# A nanobody and its interface with a CDI immunity protein

The starting design is a 118-residue nanobody set against a largely helical surface of its target, a CDI immunity protein domain-containing protein from Gammaproteobacteria. Nothing here is measured in a lab: every structure and outcome is a computed prediction.

Target sequence: MKIEDLAFIASKSNNMERDITEYCEQYLCTPPECLNQLTLHVAENYHTGKYSYEFSDEVVNLVFGHMTDDFILDHTVGNTLPEPAFSIYLAFDSGEYQRRSDADTVCPIKKYTDPEIALILEEYKGT

Starting nanobody: QVQLVESGGGLVQPGGSLRLSCAASGFTLSDYWVNWYRQVPGQGLEWVTSIYTDGSTRYADSVKGRFTVSRDNPKSTVSLQMNSLKPEDTGVYYCMAKDASNYRDHHWGQGTQVTVSS

Predicted structure:
């Protein structure tokens, strides 16, 4: 199973625990590492225009649902949510709604999601 | 309108107690797992406790024996009783409701500040 296949599964499924487990067994990584790799893959392909906002947001919303599972938290230091997976989720979440403080013509994706994704990708370049 | 609101935070001395509440409106809280998290500025978001739809609970080791989570489905609330508070418990506490059958369906509260200081 490749990371692209895992992203597609995440966009369609309501629960991907088995798929995370299978990926981790195949690549000898921990569940938090799997979520970090998946969200970085999504962020990179969103940034280049290969993935839409809608597809990317669907994936990271399911990933967020799993960040709080026991099988994820048992592999994290101090029970903290995995990074950069959580920051990537927040970046996409910030694009989901219009703020009262912004003019009606402001696109929340362009104002909030895009700059944050670019910053995260610069920080995690080459990982 | 879907809403999840935390309350009950405040300033307390070490060894004191607080009771946090998480109140839901616009959705059926009884179908949701409810998690509590906390955050200190500049640090990651830490999981504190979970309460499941069947009423079972889980706690982070750092709070076991001191914190008790409970749910009151008729009132659409979850409560977090925090006893024997320590300065390390200081942070913003968030509740989050996650649909047990669709992990994409989740709601966050806005958070409530807990400060444990002499």
């Amino acid at each position: 199973m490749k990371i692209e296949d895992l992203a597609f599964i995440a966009s369609k499924s309501n629960n991907m625990e088995r798929d995370i487990t299978e990926y981790c067994e195949q690549y000898l990584c921990t569940p938090p590492e799997c979520l970090n790799q998946l969200t970085l893959h999504v962020a990179e392909n969103y940034h280049t225009g290969k993935y839409s906002y809608e597809f990317s947001d669907e994936v990271v919303n399911l990933v967020f649902g799993h960040m709080t599972d026991d099988f994820i938290l048992d592999h994290t230091v101090g029970n903290t949510l995995p990074e950069p997976a959580f920051s990537i989720y927040l970046a996409f979440d910030s694009g989901e709604y219009q703020r009262r403080s912004d003019a009606d013509t402001v696109c929340p994706i362009k104002k909030y999601t895009d700059p944050e994704i670019a910053l995260i990708l610069e920080e995690y370049k080459g990982t | 309108q879907v809403q999840l609101v935390e309350s009950g935070g405040g300033l307390v001395q070490p060894g004191g107690s607080l009771r946090l509440s998480c109140a839901a409106s616009g959705f059926t809280l009884s179908d949701y797992w409810v998690n509590w998290y906390r955050q200190v500025p500049g640090q990651g978001l830490e999981w504190v406790t979970s309460i499941y739809t069947d009423g079972s609970t889980r706690y982070a080791d750092s709070v076991k024996g001191r914190f008790t989570v409970s749910r009151d489905n008729p009132k659409s609330t979850v409560s977090l009783q925090m006893n024997s508070l320590k300065p390390e418990d200081t942070g913003v506490y968030y509740c989050m409701a996650k649909d047990a059958s669709n992990y994409r369906d989740h709601h966050w509260g806005q958070g409530t500040q807990v400060t444990v200081s002499s």

Numbering runs sequentially along each chain, without an antibody scheme. The binder's CDR3 loop lies across target Asn14 and the helix spanning Glu58 to His66. CDR1 touches target Thr68, CDR2 reaches Asp70, and the framework makes backbone hydrogen bonds to Asn79 and Leu81.

## CDR3 beside target Glu58

Could you tell me whether phenylalanine in place of binder Arg104 weakens predicted binding?

Yes, it gives a weaker predicted binder. Arginine forms a salt bridge with target Glu58, hydrogen-bonds to the backbone of Ala10 and Ser13, and rests against Glu58, Asn61 and Leu62. The uncharged ring keeps only the packing against Glu58 and Asn61, so the lost polar contacts probably matter. Arg104 stays.

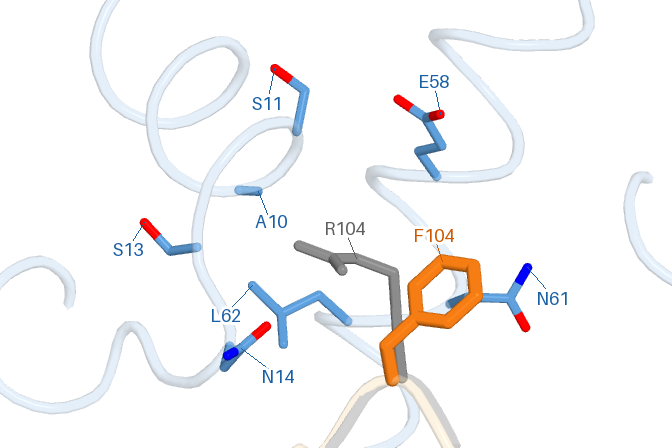
Phenylalanine (orange) in place of binder Arg104 (gray), with target residues including Ala10, Ser13 and Glu58 in blue. These views use one predicted model apiece and draw its polar contacts as dashes; only those that persist from model to model count as bonds in the text.

True or false: glutamine in place of binder Arg104 strengthens predicted binding?

False; modelled binding gets weaker. Glutamine hydrogen-bonds to the backbone of target Ala10, Ser13 and Glu58 and still touches Asn61 and Leu62, but makes no salt bridge. This suggests that hydrogen bonds cannot stand in for the positive charge, and the edit is dropped.

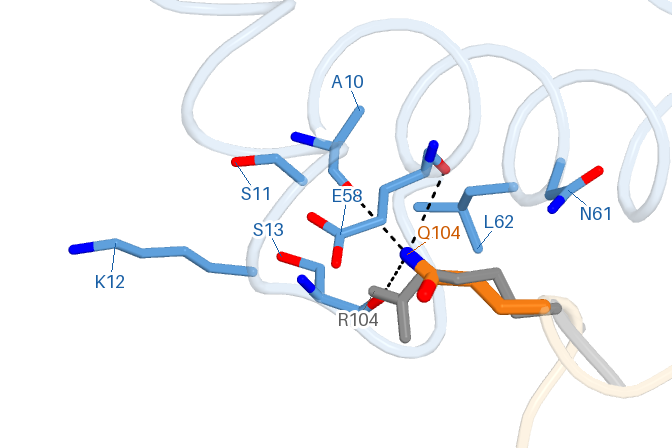
Glutamine in place of binder Arg104, with target Ala10, Ser13, Glu58 and Leu62.

## CDR2 beside target Asp70

Would glycine in place of binder Tyr52 make predicted binding any different from the running best?

No, it is essentially the same. Tyrosine only grazes target Asp70, and glycine has no lasting contact, so there seems to be little to lose. The starting design remains the running best.

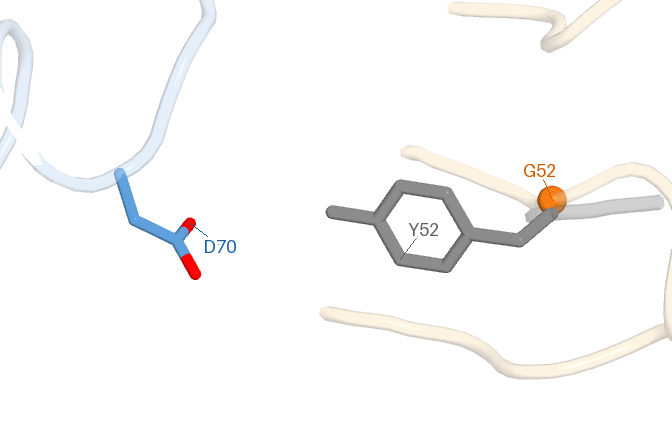
Glycine in place of binder Tyr52, with target Asp70.

## CDR3 along the helix and the Asn14 loop

If I introduce phenylalanine in place of binder Met96, what happens to binding?

Predicted binding stays put. Both side chains lie against target Phe64, and the ring also reaches Thr68. Binder Asn35 now hydrogen-bonds to that threonine's backbone instead of its side chain. The extra contact brings no evident benefit, and Met96 stays.

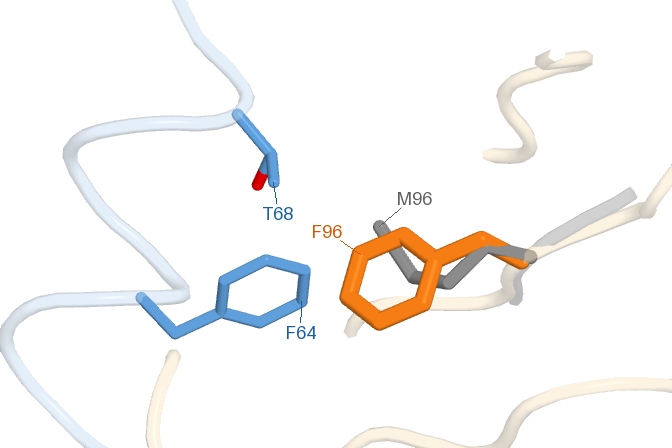
Phenylalanine in place of binder Met96, with target Phe64 and Thr68.

What happens to affinity with alanine in place of binder Ser101?

Computed affinity holds steady. Either residue only brushes target Asn14, so serine's hydroxyl appears to contribute little. The edit is not kept.

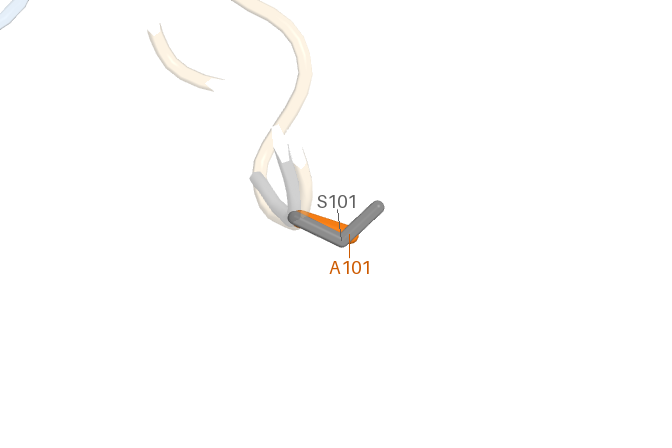
Alanine in place of binder Ser101, with no target residue near enough to draw.

Suppose the binder had glutamine in place of Asn102. What would happen to its binding?

The prediction is for little change at all. Asparagine sits against target Asn14, while the longer glutamine hardly meets it, suggesting that this contact is a minor one. Asn102 stays.

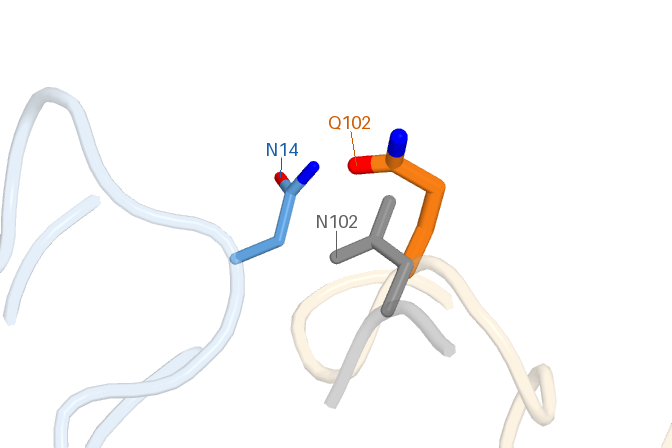
Glutamine in place of binder Asn102, with target Asn14.

Might histidine in place of binder Ser101 make for a weaker predicted binder?

Not weaker, just equivalent in the prediction. Despite its size, histidine only skims target Asn14, as serine and alanine do. The position seems peripheral, and the running best is unchanged.

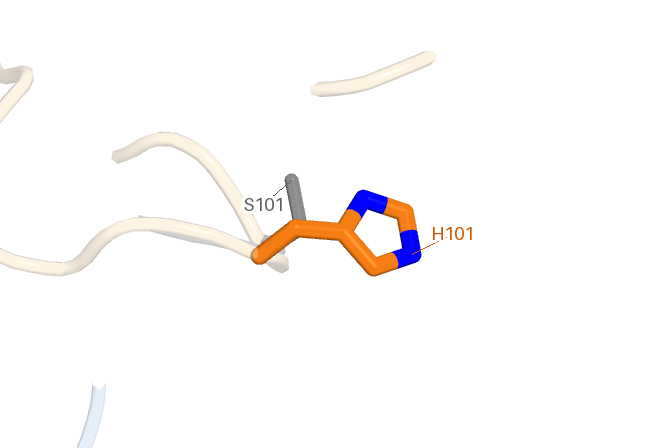
Histidine in place of binder Ser101, with no target residue close enough to show.

True or false: tryptophan in place of binder Tyr103 strengthens predicted binding?

True, modelled binding improves, and this variant becomes the running best. The backbone hydrogen bond with target Asn14 survives, as does packing against Gly65 and His66, while contact with Asp69 gives way to contact with Asn15. The broader ring plausibly fits better between the target's loop and helix, where glycine's lack of a side chain leaves room.

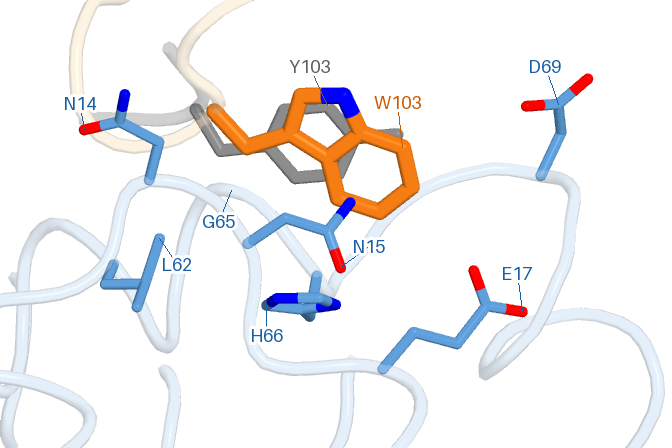
Tryptophan in place of binder Tyr103, with target Asn14, Asn15, Gly65 and His66.

With Trp103 present, would phenylalanine in place of binder Arg104 change predicted binding?

Yes, the variant is predicted to bind far more weakly. Arginine's contacts with target Ala10, Ser13, Glu58, Asn61 and Leu62 disappear, and the nanobody shifts, leaving phenylalanine against target Glu96. Binder Leu45 and Trp47 lose their packing against target Leu81 and Asn79, and binder Lys98 loses its hydrogen bond to Gly65. New contacts, including one from binder His106 to target Asp93, do not compensate. Arg104 appears to anchor the pose, and it stays.

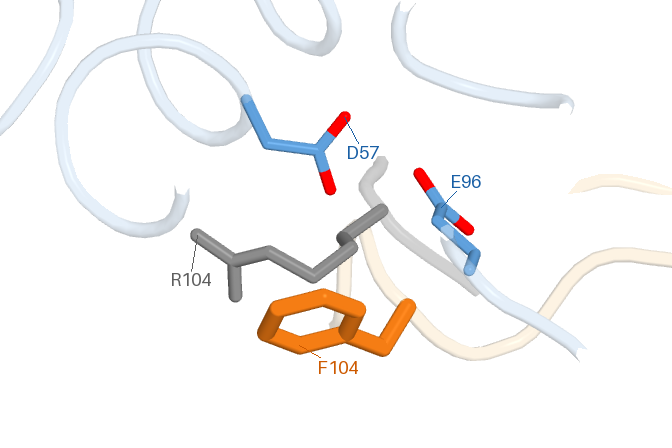
Phenylalanine in place of binder Arg104, with the old binder laid onto the new pose beside target Asp57 and Glu96.

## CDR2 and the aspartate pair

If I put arginine in place of binder Tyr52, what happens to binding?

Predicted binding increases. In the running best, tyrosine hydrogen-bonds to target Asp70. Arginine instead forms a salt bridge with Asp69, and binder Glu46 gains contact with target Asn79. A positive charge probably suits these adjacent acidic residues. Arg52 is carried forward with Trp103.

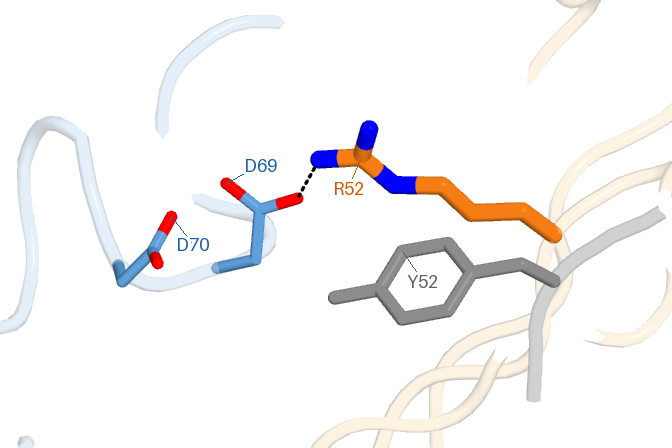
Arginine in place of binder Tyr52, with target Asp69 and Asp70.

## Around target Gly65 and Asp69

What happens to affinity with threonine in place of binder Trp103?

Computed affinity falls sharply. The small, branched threonine touches only target Gly65, giving up Asn15, His66 and the backbone hydrogen bond with Asn14. Other contacts rearrange: binder Arg52 loses its salt bridge to target Asp69, while binder Arg58 gains one to Asp74. A large aromatic side chain seems needed to seat this part of CDR3, and Trp103 stays.

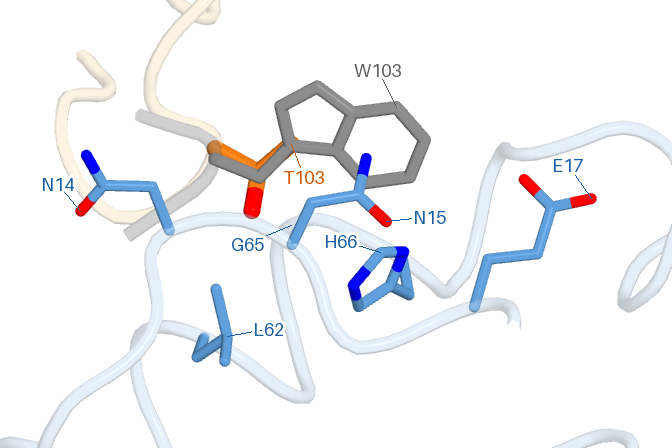
Threonine in place of binder Trp103, with target Asn14, Asn15, Gly65 and His66.

Suppose methionine stood in place of binder Arg52. How would binding respond?

It would be expected to weaken. Methionine is long and flexible but neutral, and the salt bridge to target Asp69 dwindles to a glancing touch. Binder Arg58 takes up a bridge to Asp69, while binder Tyr37 loses its hydrogen bond to the backbone of target Met67. The missing charge is a likely cause, though the surrounding changes may contribute. Arg52 stays.

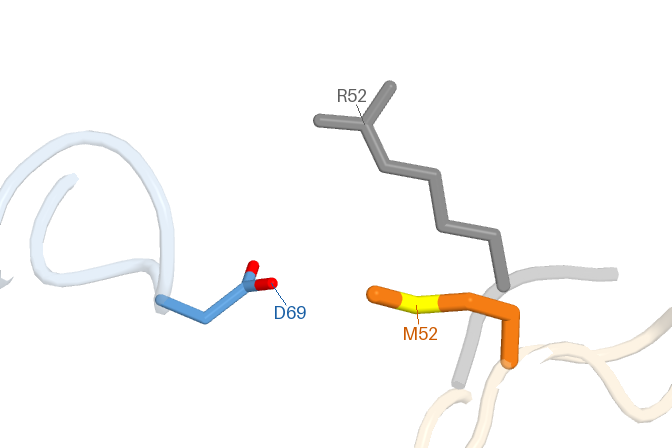
Methionine in place of binder Arg52, with target Asp69.

Can you tell me if methionine in place of binder His106 weakens predicted binding?

It is no weaker, just equivalent as modelled. Histidine touches target Asn61, Phe64 and Tyr89 and hydrogen-bonds to Tyr89, whereas methionine lies against Phe64 and Gly65. The bridge from binder Arg52 to target Asp69 also goes, as binder Arg58 gains one to Asp74. The contacts do not readily explain why these losses cost so little. His106 stays.

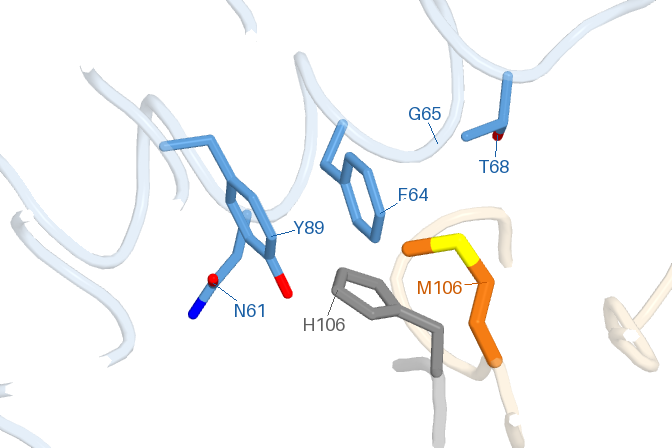
Methionine in place of binder His106, with target Asn61, Phe64, Gly65 and Tyr89.

True or false: arginine in place of binder Lys98 strengthens predicted binding?

True, computed binding improves, and Arg98 joins the running best. Both residues rest against target Gly65 and hydrogen-bond to its backbone. Arginine gives up lysine's contacts with Thr68, while binder Trp108 gains contact with target Phe86. Arginine's flat, charged tip may fit better here, but the contacts alone do not establish why it helps.

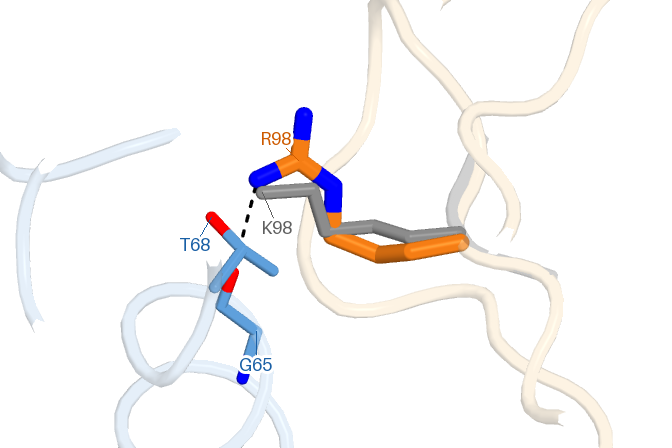
Arginine in place of binder Lys98, with target Gly65 and Thr68.

## Between target Ala10 and Glu58

Would isoleucine in place of binder Arg104 leave predicted binding any different from the running best?

Yes, predicted binding is far weaker, and the edit is dropped. Isoleucine preserves the packing against target Glu58, Asn61 and Leu62, but loses the salt bridge and the hydrogen bonds to the backbone of Ala10, Ser13 and Glu58. Together with the phenylalanine and glutamine variants, this points to a site that wants a charged hydrogen-bond donor.

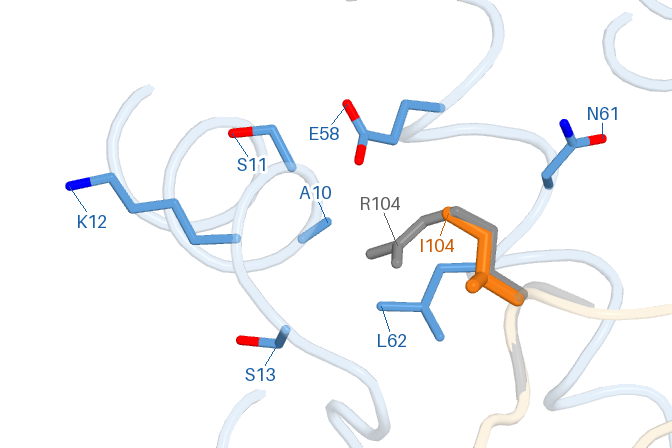
Isoleucine in place of binder Arg104, with target Ala10, Ser13, Glu58 and Asn61.

## The whole interface

The overall best design has arginine in place of Tyr52, arginine in place of Lys98 and tryptophan in place of Tyr103. It is predicted to bind far better than the start, with a confidently modelled interface.

Final nanobody: QVQLVESGGGLVQPGGSLRLSCAASGFTLSDYWVNWYRQVPGQGLEWVTSIRTDGSTRYADSVKGRFTVSRDNPKSTVSLQMNSLKPEDTGVYYCMARDASNWRDHHWGQGTQVTVSS

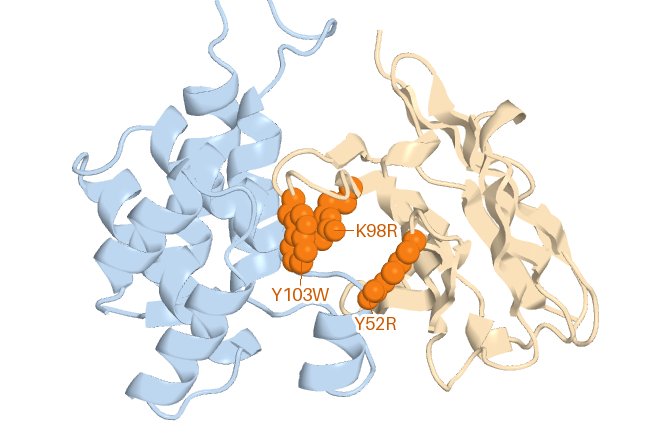
The final complex, with the target pale blue, the binder pale orange and the side chains that differ from the start as orange spheres.

What does this target want from a binder?

Above all, the predictions favor two neighboring CDR3 residues. Arginine at 104 pairs with target Glu58 and hydrogen-bonds to the backbone of Ala10 and Ser13. A large aromatic at 103, preferably tryptophan, spans target Asn15, Gly65 and His66. They also favor arginine over lysine at binder position 98, and arginine at 52, which bridges to both target Asp69 and Asp70 in the final design.

Binder Leu45, Trp47 and Trp108 supply hydrophobic packing against target Leu81, Leu73, Phe64 and Phe86, though no variant tests them. Binder positions 96, 101, 102 and 106 tolerate the edits tried without predicted gain. The edits to avoid, on these predictions, are a neutral side chain at 104, a small one such as threonine at 103, and removal of the positive charge at 52.